A tyrosine in a loop, flanked by an alanine and a glutamate, marked the binding site on small ribosomal subunit protein bS6 from Gemella. The binder was an antibody Fv. All structures and binding effects described here were inferred by computation, not observed.

Target sequence, possibly a single domain: MRKYEVMFAVQPRIDEEAKKAVVDRFVNILSEGAEAVEVKDLGKKRLAYEIEDFSDAYYYVVELTSATDASTKEFDRLAKISDDIIRHMVVRLEK

Starting Fv: VH: QVQLQQSGPRLVRPSQTLSLTCAISGDSISNTNAVWSWIRQSPSRGLEWLGRTFLHKGVKDDYAVSVKSRITVNPDTSRNQFTLQLNSVTPEDTALYYCARNIDNFFLESAVFAYWGQGTLVTVSS VL: QSALTQPASVSGSPGQSITISCTGTSSDDVDMDAVSWYQQHPDKAPKVLLYEVSKRASGVSSRFSGSKSGNTASLTISGLQAEDQADYHCSSLDDKHYVVFGGGTKLTVL

Co-folded model of the target and the binder:
């Protein structure tokens, strides 16, 4: 089993219900075939540089365990084209 | 470890284009969490940030106002490098030029330069 | 003129503590919560010491500490050593998130 840490930032001009939907959608993507999924809401943080004219974002960390990288690869693919995920990073944790 | 290796000419004539290259090892120019910058240093102006490039969706290259009309920073994904081009140079562009990359921290809220090239002293003179 | 002001030079004796200031010209022009500090020895690239005012970069001695009061950030070096003799630069972001450097401070160890 492989442990992953997935970090992503959601654009800040989003109402609370829309933000929840985006977060739930991407957490569901990560959860496919995964175990021990844990989501941490790190709140709103200022960006070091503007991304699409945004100066801050909502940050999340998802920890998960999976036999493969299938869910993290699909996450990576969809986050790259999302209008709402403005930053993301997938890290495989080593034991 | 991330390492930045600079190359380019050390003497450039006034009115010509200064071109410098920064080759990257231990990371990819396409790293969506990396910001690739050029910074120069002179006795009269100290450290001066010139600009940055990103290979990240929805992010524009940013250039310092003092050079914005003359500067381009270009990524080259095939060679894993990025370049500085500064047009129409004058003797006031004489400086020690550095390339730099930000610190490894996804949550970092400031531009912090943890990786620097070795520096290239460029003289602009007839 | 830089939006960040540093003293041109400071000096101290081995074992003493010294402080280098970095003052923004206006809080609206420079984000004083995002200040970083760099050490630069002759003929070397700058090396990051601190970021976000007080966070030490990996491998940096706890002798280097940072603080902020109002519109002024400070780098403090305790237990001053001969190898601390260098130039010190502060930097941060302006209101467009462009990078700004202070003018630099030459530290002399007497």
């Amino acid at each position: 089993m492989r442990k992953y840490e997935v970090m992503f930032a959601v654009q800040p001009r989003i109402d609370e219900e829309a933000k929840k939907a985006v977060v739930d959608r991407f957490v569901n993507i990560l959860s496919e075939g995964a175990e021990a999924v844990e989501v941490k809401d790190l709140g709103k943080k200022r960006l070091a540089y503007e991304i699409e004219d945004f100066s801050d974002a909502y940050y999340y960390v998802v920890e998960l365990t999976s036999a493969t990288d299938a869910s993290t690869k699909e996450f990576d693919r969809l986050a790259k084209i999302s209008d709402d995920i403005i930053r993301h990073m997938v890290v495989r944790l080593e034991k | 470890q991330v390492q930045l290796q600079q190359s380019g000419p050390r003497l450039v004539r006034p009115s010509q284009t200064l071109s410098l290259t920064c080759a990257i090892s231990g990371d990819s120019i396409s790293n969506t969490n990396a910001v690739w910058s050029w910074i120069r240093q002179s006795p009269s102006r100290g450290l001066e940030w010139l600009g940055r490039t990103f290979l990240h969706k929805g992010v524009k290259d940013d250039y310092a106002v003092s050079v914005k009309s003359r500067i381009t920073v270009n990524p080259d994904t095939s060679r894993n490098q990025f370049t500085l081009q500064l047009n129409s140079v004058t003797p006031e562009d004489t400086a020690l030029y550095y390339c730099a990359r930000n610190i490894d921290n996804f949550f970092l809220e400031s531009a912090v330069f943890a990786y620097w090239g070795q520096g290239t002293l460029v003289t602009v003179s007839s | 003129q830089s939006a960040l002001t540093q003293p041109a030079s400071v000096s101290g004796s081995p074992g003493q503590s010294i402080t280098i200031s970095c003052t923004g010209t206006s809080s609206d022009d420079v984000d004083m919560d995002a200040v970083s500090w760099y050490q630069q020895h002759p003929d070397k690239a700058p090396k990051v010491l601190l970021y976000e005012v007080s966070k030490r970069a990996s491998g940096v001695s706890s002798r280097f500490s940072g603080s902020k009061s109002g519109n002024t950030a400070s780098l403090t070096i305790s237990g001053l050593q001969a190898e601390d003799q260098a130039d010190y630069h502060c930097s941060s972001l302006d209101d467009k998130h462009y990078v700004v450097f202070g003018g630099g401070t030459k530290l002399t160890v007497l």

Binder residues carry H: or L: for the heavy or light chain, and target residues have no prefix. Numbering is sequential along each chain rather than by an antibody scheme.

In the starting model, that tyrosine, Tyr49, lay against H:Val35, H:Phe54 and L:His97. From CDR-H3, H:Phe106 and H:Phe107 rested on the target's strands around Met7 and Tyr59, while CDR-H2 met the loops around Ile51 and Ser82. Each step was made on the template, the best design up to that point, and compared with it.

Step 1. According to the prediction, H:E109A made the binder worse at holding the target. In CDR-H3, H:Glu109 had lain along Lys45 and Arg46 and shared a backbone hydrogen bond with Ala48. The variant could not be placed reliably, but alanine was presumably too short to cover that basic patch.

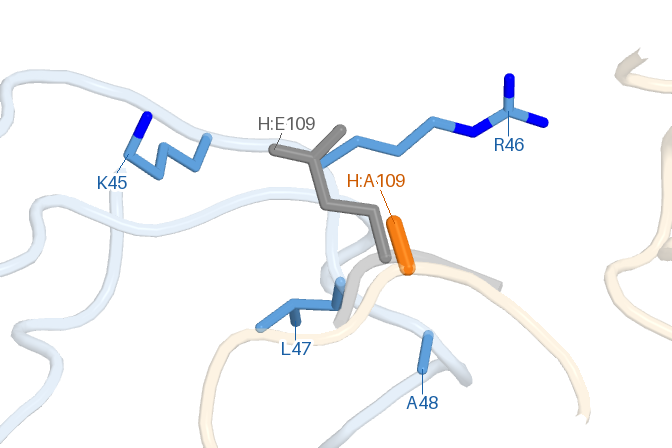
H:E109A beside Lys45, Arg46 and Ala48, with the old side chain gray, the new one orange and target residues blue. Throughout, dashed lines are the polar contacts of just the one model drawn; a bond that most other predictions lack is treated as absent in the text.

Step 2. The predicted consequence of H:F106Y was weakened binding. H:Phe106 had nestled among Met7, Phe8, Tyr59, Arg87, His88 and Met89, its backbone hydrogen-bonded to Arg87. No trustworthy pose emerged for tyrosine, whose hydroxyl may have been costly to bury there.

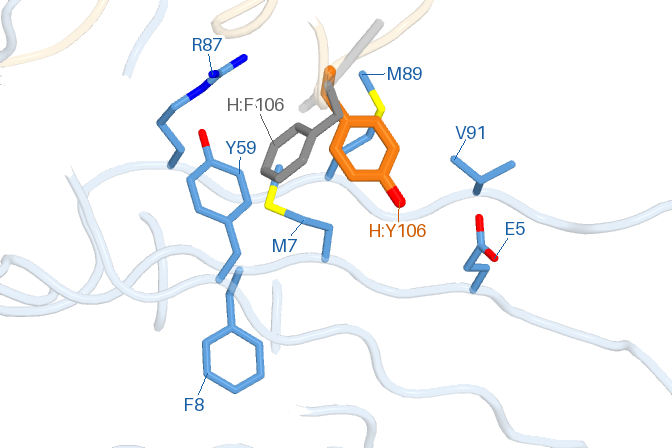
H:F106Y among Met7, Phe8, Tyr59, Arg87 and Met89.

Step 3. Against the template, H:S110D likely lost on binding. This CDR-H3 serine had only grazed Ala48, and the variant's placement was uncertain, so the contacts explained little. A larger, charged group may have fitted poorly.

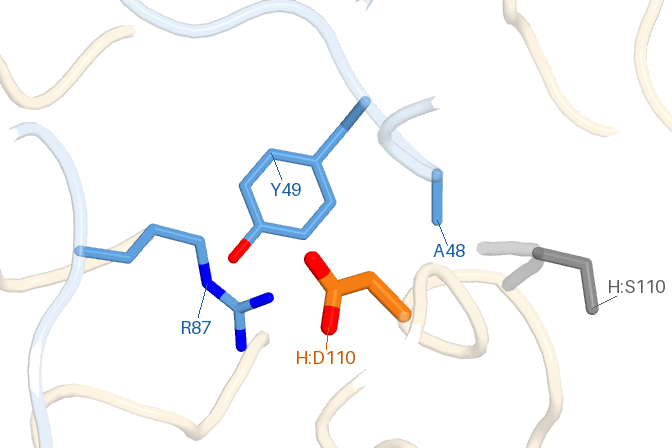
H:S110D laid onto the template's pose, near Ala48, Tyr49 and Arg87.

Step 4. With L:D31Y, the Fv likely ranked above the template as a binder. In CDR-L1, a salt bridge to Arg46 gave way to a ring lying against the same arginine. Aromatic faces suit arginine and shed water more easily than carboxylates, which could explain the gain. The substitution was kept.

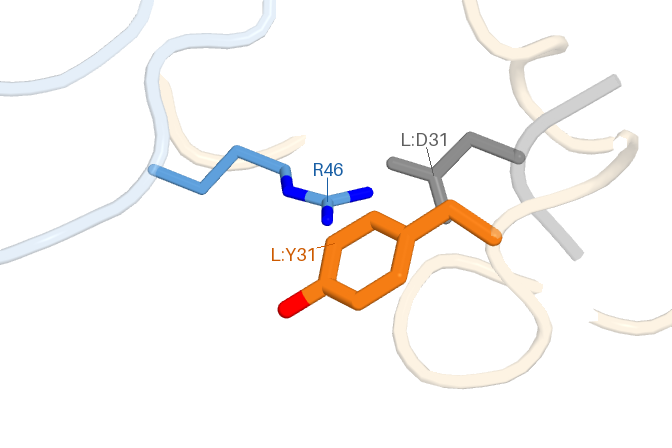
L:D31Y beside Arg46.

Step 5. With H:V59P/H:F106G, the Fv was expected to bind far less avidly. H:Val59 in CDR-H2 had touched Ile51, and H:Phe106 had covered the strands around Met7 and Met89. The variant had no dependable pose. Losing the ring was a plausible cause, though its effect could not be separated from the proline's.

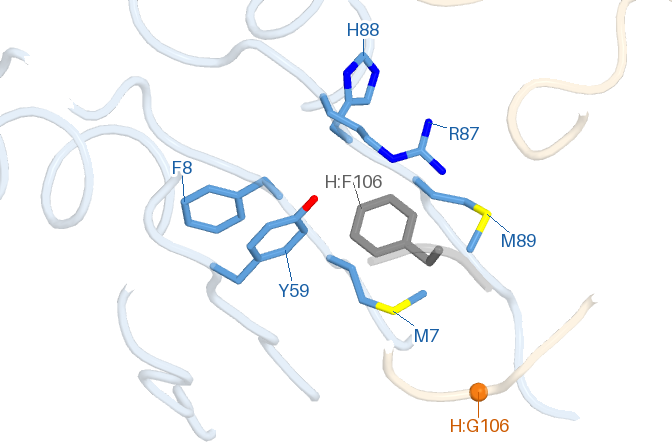
H:F106G laid onto the template's pose, among Met7, Tyr59, Arg87 and Met89.

Step 6. According to the prediction, H:V59W left the binder worse at holding the target. Tryptophan gave up valine's contact with Ile51 and found no lasting partner. H:His56 and H:Lys57 gained polar contacts with Glu52, and the L:Asp94 backbone bonded to Arg46. These apparently did not offset the hydrogen bonds lost from H:Gly58 and H:Lys57 to the backbones of Glu52 and Ile85, respectively.

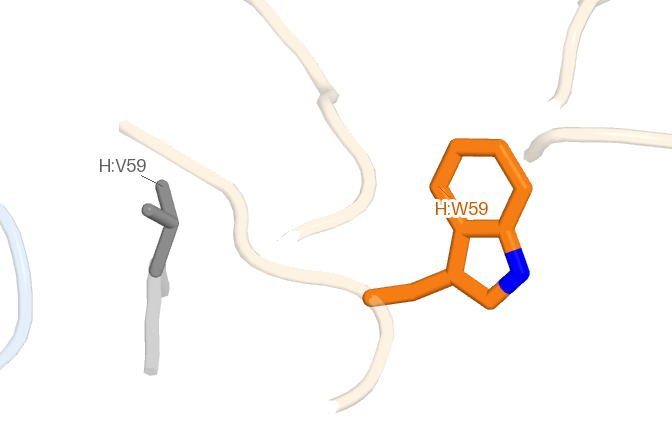
H:V59W, with the old binder laid onto the new pose and no target residue near enough to draw.

Step 7. The computed consequence of L:L93Q was strengthened binding. In CDR-L3, leucine had simply leaned on Ala48, whereas glutamine hydrogen-bonded to its backbone. An amide probably suited the loop's available peptide groups better. The H:Glu109 backbone also bonded to Arg46, and L:His97 settled against Tyr49. This variant became the template.

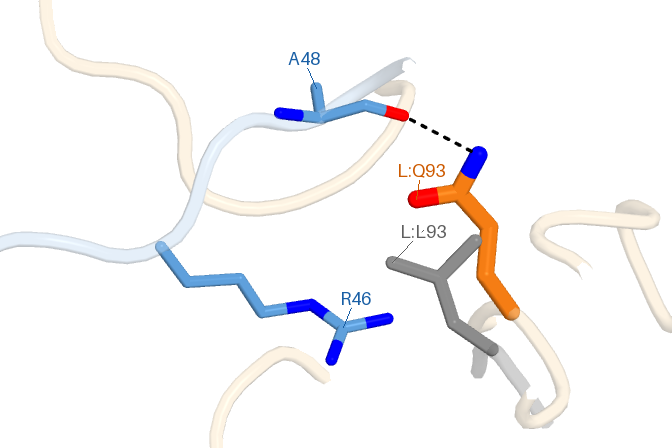
L:L93Q beside Arg46 and Ala48.

Step 8. Against the template, H:F106L likely lost heavily on binding. Leucine retained only Met7 and Met89 among the ring's partners and dropped the backbone bond to Arg87. Elsewhere, H:His56 left Ile51 and L:His97 bonded to Ser55. Hydrophobicity alone seemed insufficient without a broad, flat ring.

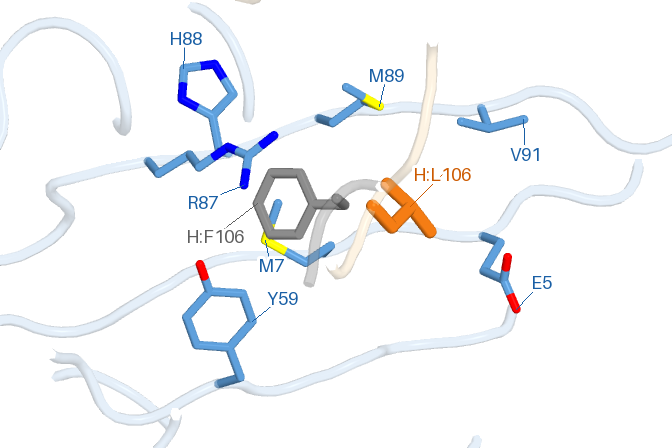
H:F106L among Met7, Tyr59, Arg87, His88 and Met89.

Step 9. With H:L108A/H:A111E, the Fv likely ranked above the template as a binder. Both CDR-H3 positions merely brushed the target around Ala48, before and after. However, L:Gln93 gained a hydrogen bond to Arg46 and L:His97 came against that arginine, suggesting an indirect benefit. Neither substitution could be credited alone, and both were carried forward.

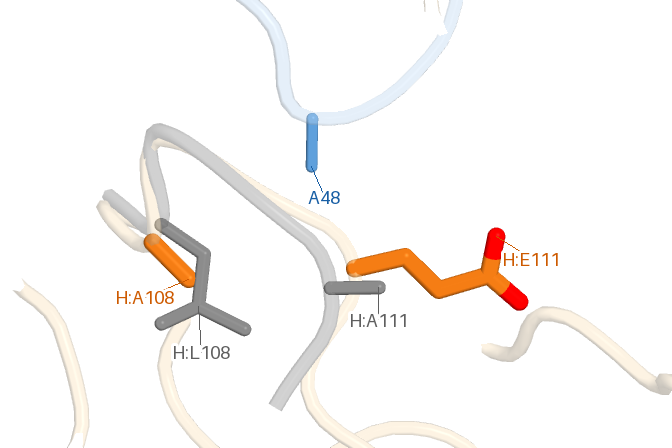
H:L108A/H:A111E near Ala48.

Step 10. With H:N33Y, the Fv was predicted to bind much less avidly. In CDR-H1, tyrosine preserved asparagine's contacts with the His88 backbone and Met89 but lost its hydrogen bond to Arg87. Although CDR-H3 gained backbone bonds to Tyr59 and Ala48, the bonds from H:His56 to Ile86 and H:Glu109 to Arg46 disappeared. The bulky ring may have shifted the Fv's seating.

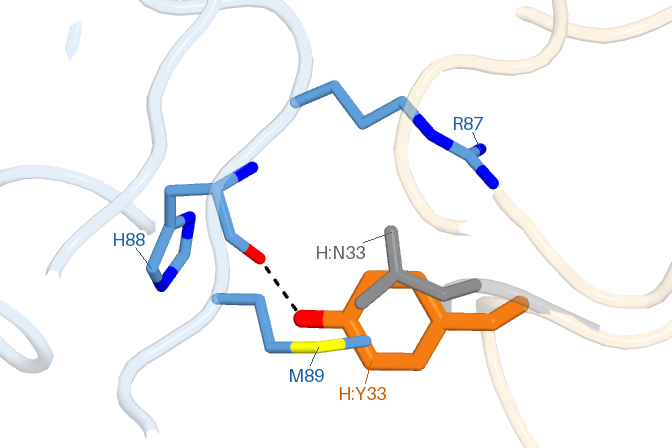
H:N33Y beside Arg87, His88 and Met89.

Step 11. According to the prediction, H:A108I made the binder no better or worse at holding the target. Isoleucine, like alanine, only skimmed Arg46 and Ala48, so its extra bulk apparently bought nothing. H:Lys57 gained a bond to the Lys80 backbone, but the template kept alanine.

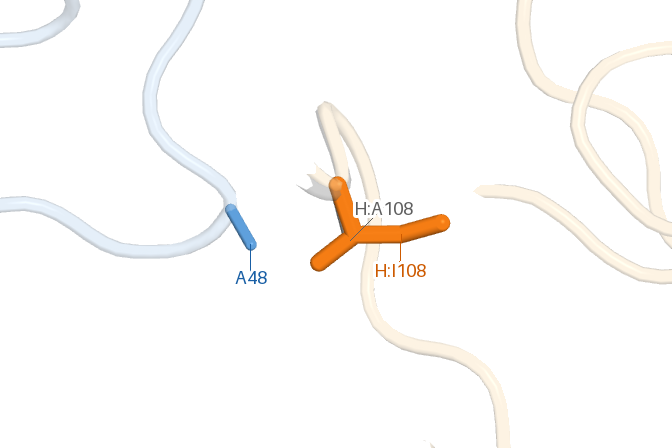
H:A108I near Ala48.

Step 12. The modelled consequence of H:S110R was greatly weakened binding. Where serine had hardly met the target, arginine pressed a positive charge against Arg46. That residue formed salt bridges with H:Glu109 and L:Asp33 but parted from L:Tyr31, and H:Glu109 lost its bridge to Lys45. Repulsion probably contributed, although aspartate's earlier loss suggested that size mattered too.

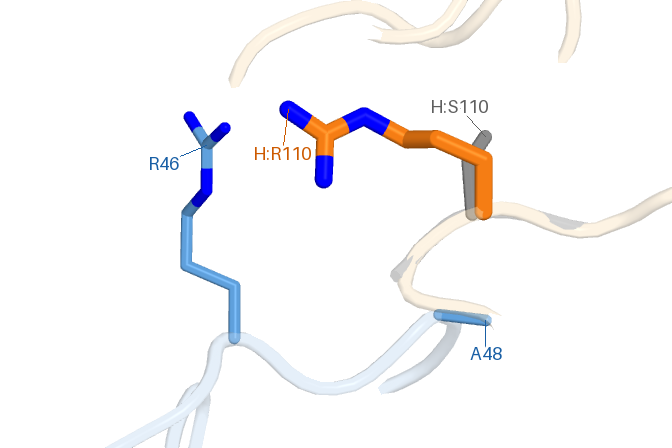
H:S110R beside Arg46 and Ala48.

Step 13. Against the template, H:N33Y/H:K57Y likely lost on binding by a wide margin. H:Tyr33 again lacked the hydrogen bond to Arg87. In CDR-H2, H:Tyr57 exchanged lysine's bonds to the Ser82 and Ile85 backbones for glancing contact with Glu52 and Lys80. Since H:N33Y alone had also fared very poorly, the cost of H:K57Y remained unclear.

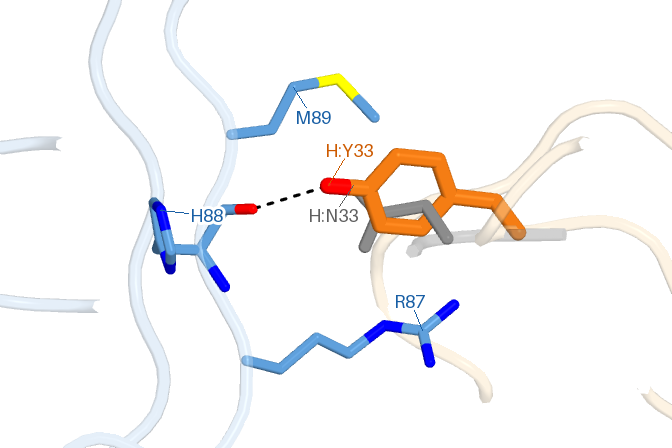
H:N33Y with Arg87, His88 and Met89.

Step 14. With H:F106Q, the Fv likely ranked far below the template as a binder. Glutamine maintained the backbone bond to Arg87 but rested only on Met89. Hydrogen bonds from H:Asn33 to Arg87 and L:Gln93 to Arg46 also vanished. A flexible polar chain seemed a poor match for this largely nonpolar patch.

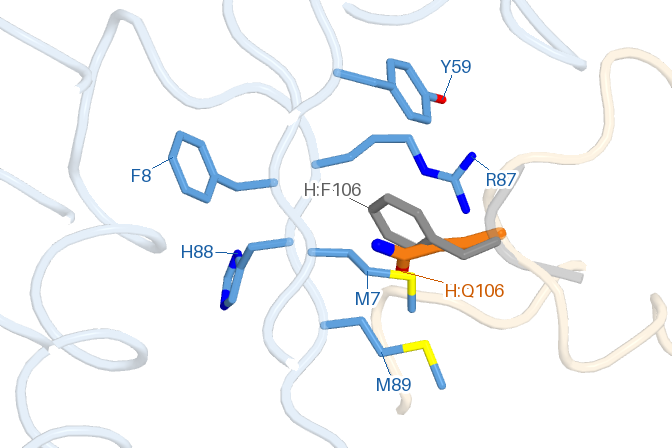
H:F106Q among Met7, Phe8, Tyr59, Arg87 and Met89.

Step 15. With H:K60R, the Fv was expected to bind about as before. The CDR-H2 lysine had no persistent partner, whereas arginine formed a salt bridge with Glu50. The pairing perhaps only repaid the cost of displacing water, and the template kept lysine.

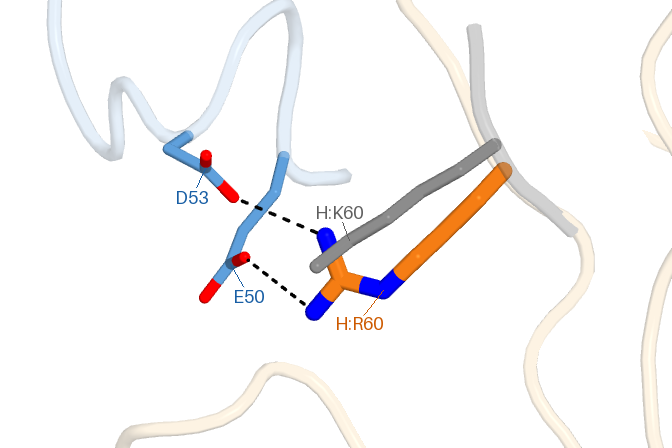
H:K60R near Glu50 and Asp53.

Step 16. According to the prediction, H:T32D/H:E111G made the binder far worse at holding the target. In CDR-H1, aspartate grazed Tyr49 as threonine had, and also Lys80, while glycine lost glutamate's faint contact with Ala48. H:Phe107 came away from Lys45 and Val61, and H:Glu109 switched its salt bridge from Lys45 to Arg46. Glycine may have loosened CDR-H3, but neither substitution was tested alone.

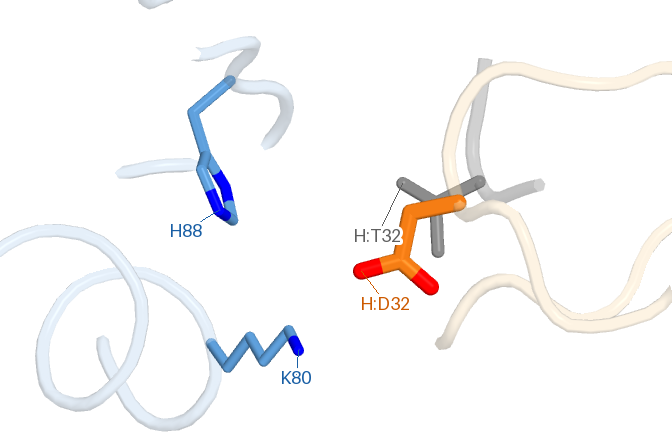
H:T32D near Lys80 and His88.

Step 17. The predicted consequence of H:V59W on the current template was strengthened binding. Neither side chain held the target steadily, but H:His56 gained packing and a hydrogen bond with Glu52, and H:Lys57 a salt bridge to it. H:Asn33 left Met89, and L:Asp94 lost its backbone bond to Arg46. Unlike in step 6, valine had no Ile51 contact to surrender, which might explain the reversal. The substitution was kept.

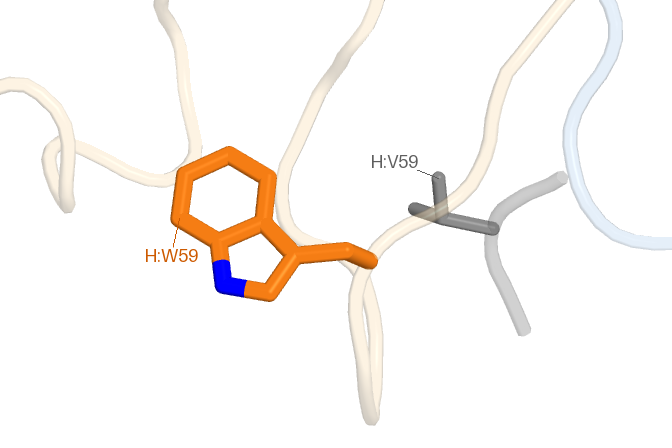
H:V59W, with the old binder laid onto the new pose and no target residue within drawing distance.

Step 18. Against the template, H:F106D likely lost badly on binding. Aspartate retained only the Met7 contact and the backbone bond to Arg87, and H:Asn33 released the His88 backbone. A short, charged group presumably left the patch uncovered while being costly to bury.

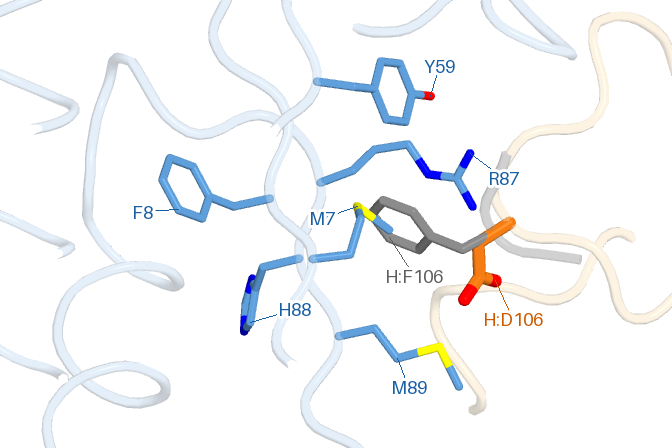
H:F106D among Met7, Tyr59, Arg87, His88 and Met89.

The best design overall came from step 17 and carried H:V59W/H:L108A/H:A111E/L:D31Y/L:L93Q. It was predicted to bind far better than the start, with a confidently modelled interface.

Final Fv: VH: QVQLQQSGPRLVRPSQTLSLTCAISGDSISNTNAVWSWIRQSPSRGLEWLGRTFLHKGWKDDYAVSVKSRITVNPDTSRNQFTLQLNSVTPEDTALYYCARNIDNFFAESEVFAYWGQGTLVTVSS VL: QSALTQPASVSGSPGQSITISCTGTSSDDVYMDAVSWYQQHPDKAPKVLLYEVSKRASGVSSRFSGSKSGNTASLTISGLQAEDQADYHCSSQDDKHYVVFGGGTKLTVL

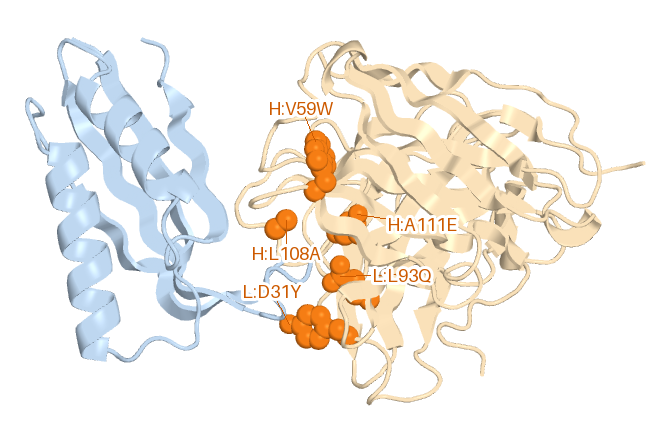
The final complex, with the target pale blue, the binder pale orange and side chains that differ from the start as orange spheres.

For this target, the predictions favored aromatic cover on the strands. H:Phe106 lay among Met7, Tyr59 and Met89, with H:Phe107, never varied, reaching Leu42 and Val61. Beside them, the small amide of H:Asn33 suited Arg87 and the His88 backbone. The stretch from Lys45 to Ala48 was best met by a long acid at H:Glu109, a ring at L:Tyr31 and a hydrogen-bonding amide at L:Gln93. H:Val35, H:Phe54 and L:His97, also unvaried, surrounded Tyr49, while H:His56 and H:Lys57 supplied polar partners for Glu52.

The predictions disfavored every replacement tried for H:Phe106, a bulky ring in place of H:Asn33, trimming H:Glu109, and larger residues of either charge in place of H:Ser110. They did not automatically reward an added salt bridge, and they favored H:Trp59 only after other positions had changed.